Substitutions in a minibinder directed at a YagK/YfjJ domain protein

The starting design is a 68-residue helical minibinder that lays its first helix across a YagK/YfjJ domain-containing protein from Vibrio parahaemolyticus.

Target sequence: MLSYYSKVTAVLVQLHQAQSTEDNKLLTRMIQKLKGKLKKHYKCEIGYFWVREQDKAESHHYHMVIMLNGHKCQQSTLVDKVVQEAWQSIHPDNFSFRVRNRIYRIHRNGNGHELRALRMRLSYMAKKEGKTEFSNYINVFRYSRLKNSAQ

Starting binder: SIEEKIYNDLKAPLVAAFLDAIFLPSKENVKAYRKAYVALRDYAKKYGFDIDLSGFKRTLEKLEKEYN

The predicted pose of the binder on its target:
């Protein structure tokens, strides 16, 4: 993302899936809707990364970061709304949570504090969620190399 | 088990190297990303842990074409 944009806004969300599934196809479908809406509004490439929590009951959760061009998006309000709407469109009992310290503003030539904080948080989430049951990671950066070449 | 603990402990270095390579791409950071990817991949294969690393692999290969 930073190789393509000088400023990135990263928004963390936690997603509740009302009924647990073995695969992650419902989340993949939600992400396509989310990307479509965010691309239409912000006119930029949308990056994302997610980790699935180990299932502990009939439901499960995801931790997801959504990354956008920071020159076009400085606040999370619309992102939060679109996430909630997209997730509920899959199932009405799905919902998203606002988590503490969920917005990271990463600057190409910045001091690195925001990137280091995001790195630590996502690394911990990946380690923690793997300790009870194994989860698949899906690299969801769909940003094309054509965008990198234009810069 | 100790094997499971080590397997889970290898996930965090992979995520960290991946984020460093994406946000601060360089030959050095891409090499570190490959090292962390290989470590988890090989450990999982050796001890029979099932993990889908295809997304990390695709991103790594794209970065290697651009920064190697």
């Amino acid at each position: 993302m930073l190789s393509y944009y000088s400023k990135v806004t990263a928004v963390l969300v936690q997603l509740h899936q009302a009924q647990s599934t073995e695969d992650n196809k419902l989340l993949t479908r939600m992400i396509q809707k989310l990307k479509g809406k965010l691309k239409k509004h912000y006119k930029c490439e949308i990056g994302y990364f997610w980790v699935r929590e180990q299932d502990k009951a009939e439901s499960h959760h995801y931790h997801m970061v959504i990354m956008l061009n920071g020159h076009k998006c400085q606040q999370s309000t619309l992102v939060d709304k679109v996430v909630q709407e997209a997730w509920q469109s899959i199932h009405p009992d799905n919902f998203s949570f606002r988590v503490r310290n969920r917005i990271y503003r990463i600057h190409r030539n910045g001091n690195g504090h925001e990137l280091r904080a995001l790195r630590m948080r996502l690394s911990y989430m990946a380690k923690k969620e793997g300790k009870t049951e194994f989860s698949n990671y899906i690299n969801v950066f769909r940003y094309s190399r054509l965008k990198n070449s234009a810069q | 088990s100790i094997e499971e603990k080590i397997y889970n402990d290898l996930k965090a270095p992979l995520v960290a190297a991946f984020l460093d390579a994406i946000f601060l791409p360089s030959k050095e950071n891409v090499k570190a990303y490959r090292k962390a990817y290989v470590a988890l991949r090989d450990y999982a294969k050796k001890y029979g842990f099932d993990i889908d690393l295809s997304g990390f692999k695709r991103t790594l290969e794209k970065l290697e074409k651009e920064y190697n």

Along that helix, binder A12, V15, A16 and L19 face the target helix bearing R119, L122 and S123, while binder D9 and D20 form salt bridges with target K127 and R119. Binder F23 sits among the target's hydrophobic side chains, and the third helix contributes F56 and E66. All structures and effects on binding described here are computational predictions, not measurements.

1. The first mutant combines Y7W, K11S and A12D. Binder Y7 and K11 graze target F134, and A12 rests against target S123. With these substitutions, binding is likely to be far poorer. No reliable complex emerges. A carboxylate may fit badly in the close space at position 12, but the substitutions cannot be separated.

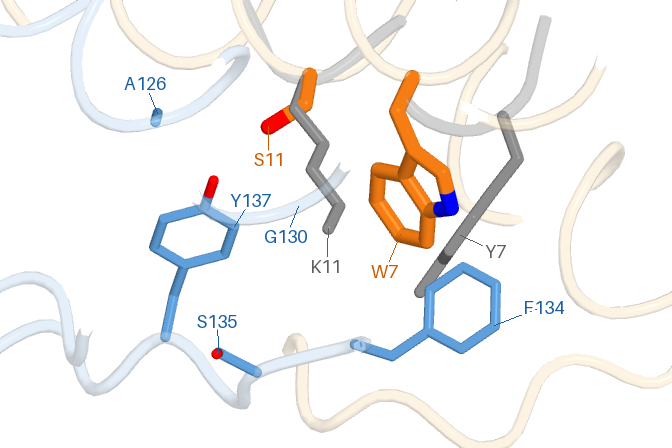
K11S and Y7W laid onto the starting pose near target A126, G130 and F134, with old side chains gray, new ones orange and target residues blue. Dashes in these pictures mark polar contacts in a single prediction; the text counts only contacts that most of the models share.

2. L19D replaces a leucine lying against target R119 and L122. Assuming the binder acquires it, the complex is predicted to be less stable. The model cannot place this mutant with confidence. Despite the nearby arginine, the site probably needs nonpolar contact, and burying a charge is costly.

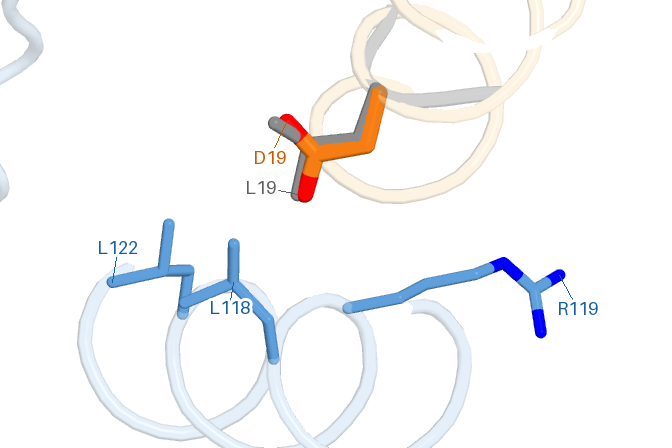
L19D laid onto the starting pose beside target L118, R119 and L122.

3. E4V alters a binder residue with no consistent target contact. Relative to the starting design, the predicted interaction is neither stronger nor weaker. Valine brushes target E129, and the binder moves, losing its D9 salt bridge to target K127. Position 4 appears peripheral.

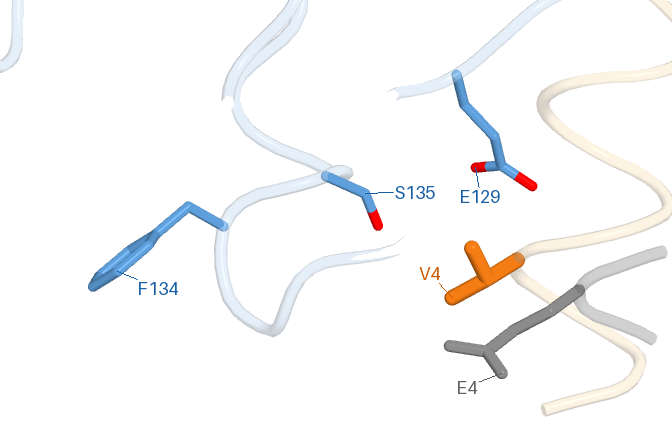
E4V with target E129, F134 and S135.

4. F18Y adds a hydroxyl to a ring that touches target F49 and N139. With it introduced, predicted affinity holds roughly steady. The binder repositions and tyrosine meets target I138 instead, perhaps trading one contact for an equivalent one.

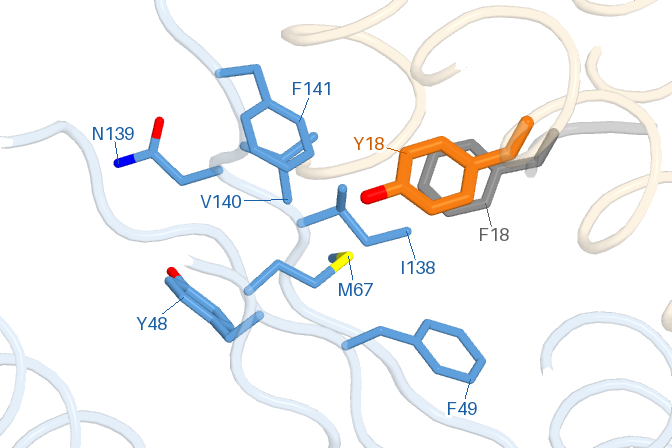
F18Y with target F49, I138 and N139.

5. A16F accompanies D50W. Binder A16 lies against target R119 and hydrogen-bonds through its backbone to S123, whereas D50 has no regular partner on the target. If both are made, binding is likely to be poorer. No dependable arrangement is found. Phenylalanine may crowd the two helices, although the tryptophan could also contribute.

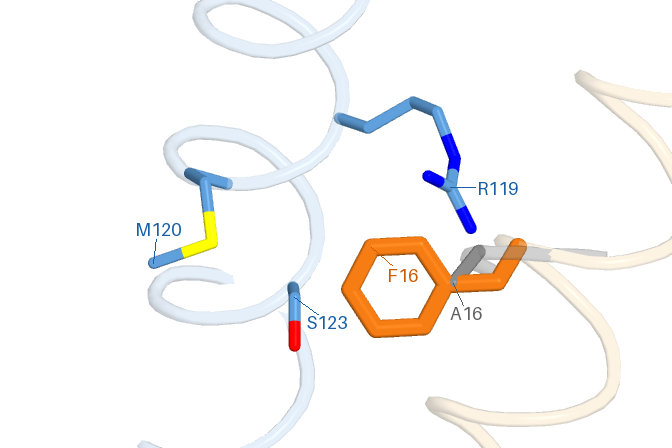
A16F with target R119, M120 and S123.

6. D9S, F56W and E66D change the binder's salt-bridge partners for target K127 and R145 and the ring touching target F49 and Y137. The resulting complex is expected to be about as stable as before. In a shifted pose both bridges are gone, but W56 contacts target F49, F134, S135 and N136. Either the bridges matter little or new contacts compensate.

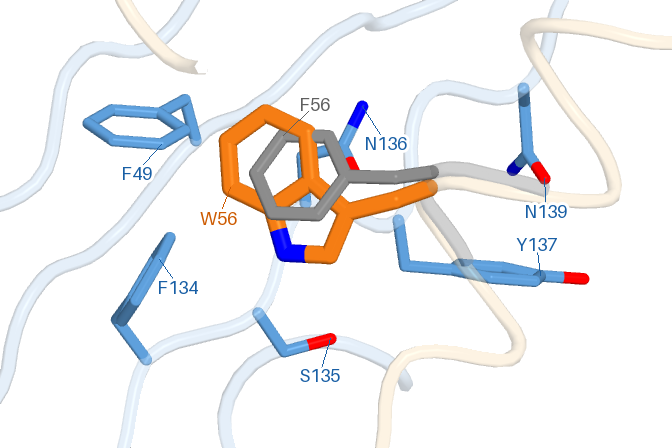
F56W with target F49, F134, S135 and N136.

7. F23W enlarges the ring surrounded by target M1, L2, V8, M67, I106 and L115. Relative to the starting design, still the best so far, it makes the predicted interaction weaker. The binder has no well-defined position, suggesting that this pocket does not readily accept an indole.

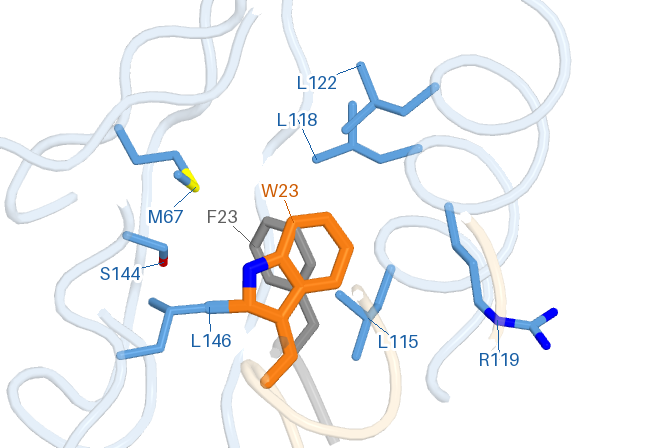
F23W with target M67, L115 and L118.

8. A12G is paired with T59R. Binder A12 touches target S123, and T59 just reaches target N139. With the pair introduced, predicted affinity rises, making this the best design so far. The binder resettles, with G12 skimming target S123 and K127 and F56 exchanging target Y137 for I138. Since R59 lies near the like-charged target R142, the glycine is the more plausible benefit, though neither is tested alone.

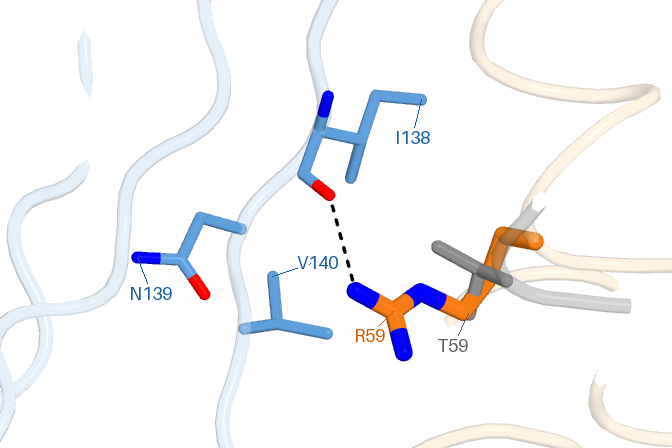
T59R with target I138, N139 and V140.

9. I22L, D52N and L53V are added to the new best design, where binder I22 contacts target V140, and D52 and L53 lightly touch target N136 and F134. With all three made, binding is likely to be poorer. L22 turns to target F141, and both loop residues disengage. Several small losses may be accumulating.

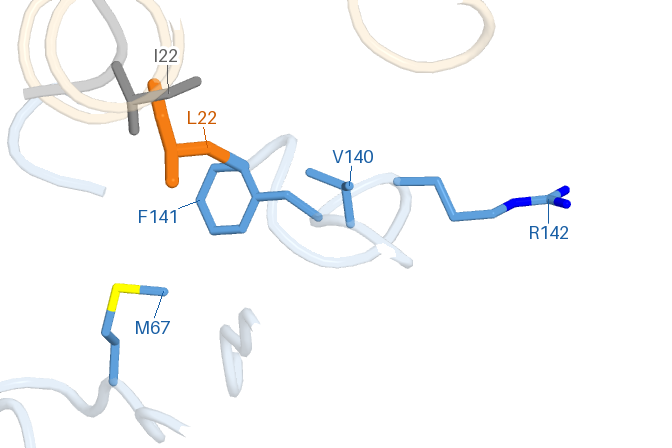
I22L with target M67, V140 and F141.

10. F18Y returns, now with I22V. Binder F18 currently touches target F49, I138 and V140, and I22 shares V140. Assuming both substitutions, the modelled complex is less stable. Y18 contacts target N136 and I138, V22 meets F141, and neither retains V140. The earlier neutrality of F18Y casts suspicion on the shorter valine, but that result came from a different background.

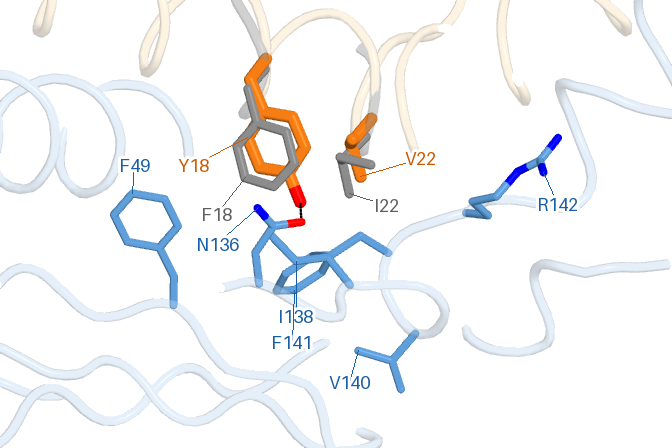
F18Y and I22V with target F49, I138, V140 and F141.

11. D20Q, Y33F and R59V come together. Binder D20 forms a salt bridge with target R119, Y33 stays off the interface, and R59 neighbors target R142. Relative to the best design so far, the predicted interaction is much stronger, and all three are carried forward. Q20 and the binder's A16 backbone hydrogen-bond to target R119, V59 brushes target N136 and I138, and F33 remains uninvolved. Relief of charge repulsion and a better fit around R119 may both help.

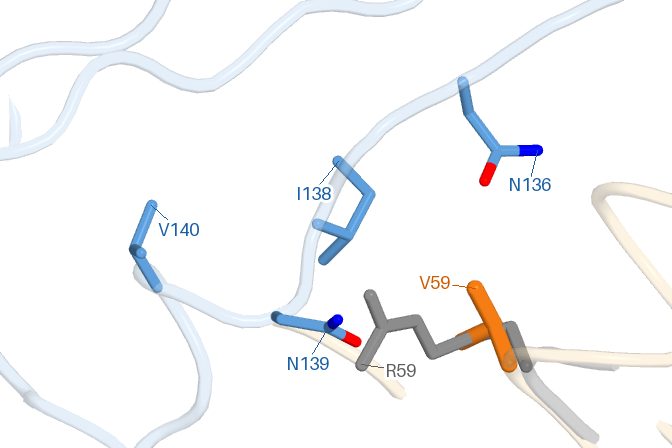
R59V with target N136, I138 and V140.

12. I22F, I51A and F56Q replace hydrophobic binder residues that contact, respectively, target I138, F134, and both F49 and F134. With these introduced, predicted affinity falls sharply. The binder moves: F22 reaches target M1, M67 and L146, A51 loses contact, and Q56 turns to target F141. Uncovering the target's aromatic patch probably outweighs the gains at position 22.

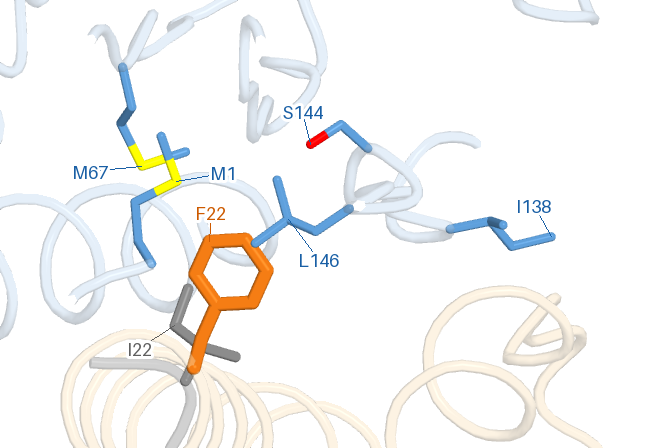
I22F with target M1, M67 and L146.

13. P13A changes a proline in the binder's first helix that grazes target K127. If it is made, binding is likely to be better, and this mutant becomes the best design so far. A13 itself only brushes target S123, but binder N8 gains contact with target K127, K11 hydrogen-bonds to the target's A126 backbone, and L19 reaches target L118. A salt bridge from binder E66 to target R142 is lost. Alanine restores a backbone hydrogen-bond donor, which may let the helix seat more evenly.

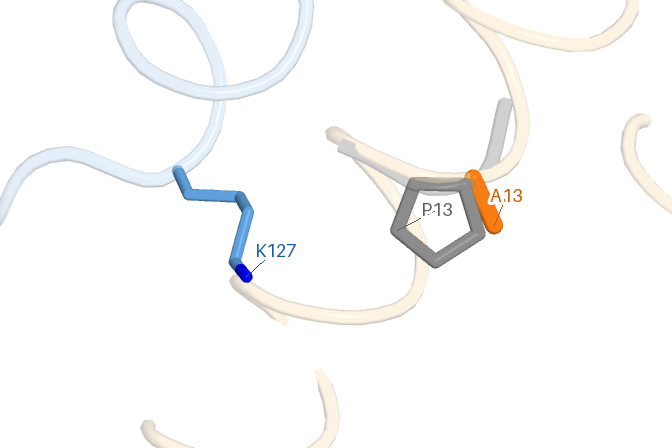
P13A with target K127.

14. Q20L, I51L and K62I affect the binder's hydrogen bond to target R119, a contact with target F134, and a lysine without a lasting target partner. Assuming the binder acquires them, the complex is predicted to be much less stable. L20 contacts target L115, L118, R119 and L122, L51 keeps F134, and I62 meets F141, but binder N8 and K11 lose their hold on target K127 and A126. Leucine may pull the helix out of register by competing for the site of binder L19.

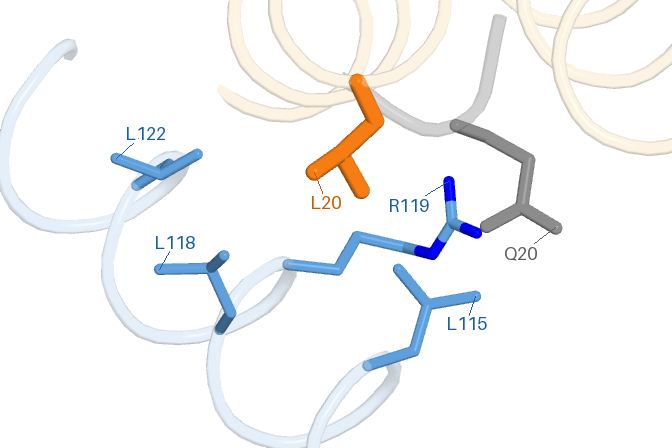
Q20L with target L115, L118, R119 and L122.

15. Q20D, I22F and F23V alter the binder's partner for target R119, the isoleucine now against target M67 and V140, and the ring in the hydrophobic pocket. Relative to the best design so far, the predicted interaction is weaker. D20 restores the salt bridge, but F22 gives up target V140, and V23 touches only target L2, I106 and L115. An underfilled pocket is one possible cause.

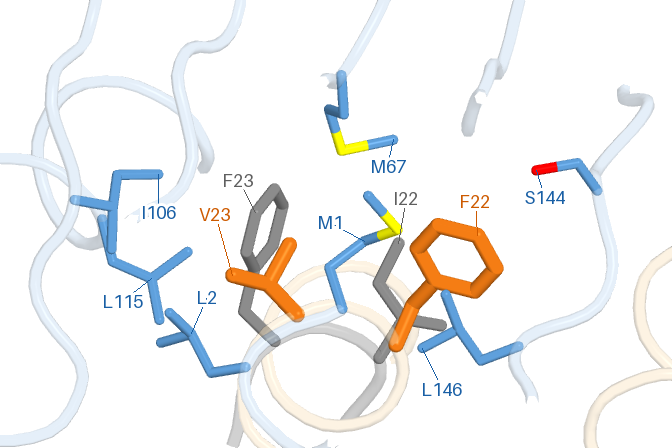
F23V and I22F with target M1, L2, M67, I106 and L115.

16. F23V is made alone, replacing the ring enclosed by target M1, L2, V8, M67, I106, L115 and L118. With it introduced, predicted affinity falls. Valine keeps the backbone hydrogen bond to target L2, yet its side chain reaches only L2 and L115. Together with F23W, this suggests a pocket sized for phenylalanine.

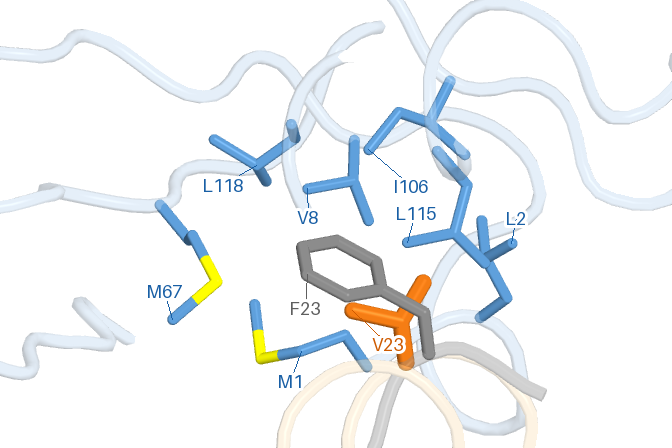
F23V with target L2, V8, M67, I106 and L115.

The best design overall is mutant 13, which differs from the start by A12G, P13A, D20Q, Y33F and T59V. Its interface is modelled with confidence, and its predicted binding is far better than that of the starting design.

Final binder: SIEEKIYNDLKGALVAAFLQAIFLPSKENVKAFRKAYVALRDYAKKYGFDIDLSGFKRVLEKLEKEYN

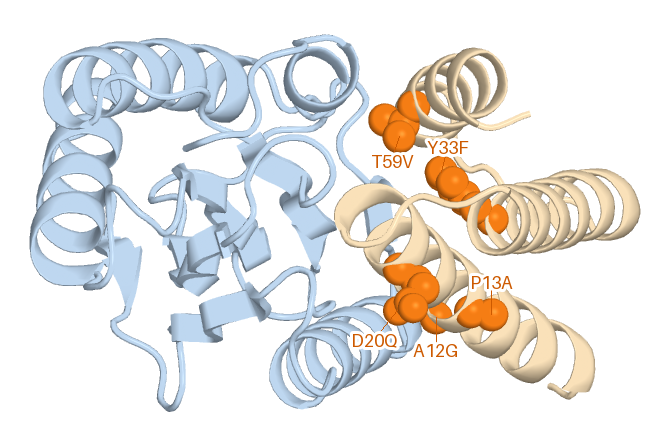
The final complex, with the target pale blue, the binder pale orange and side chains that differ from the start as orange spheres.

Against this target, the predictions favor an interface carried by the binder's first helix. Single substitutions support phenylalanine at 23 in the pocket around target M67, I106 and L115, leucine at 19 against target L122, and alanine over proline at 13. Combined substitutions point, less certainly, to small residues at 12 and 16 beside target S123, glutamine at 20 for target R119, and isoleucine at 22. They also favor hydrophobic residues at 18, 51, 56 and 59 over target F49, F134, I138 and V140. The features to avoid are a charge at 19, a larger or smaller residue at 23 and, more tentatively, bulk at 16, leucine at 20 and positive charge near target R142. Individual salt bridges appear less important than close nonpolar fit and a well-seated helix.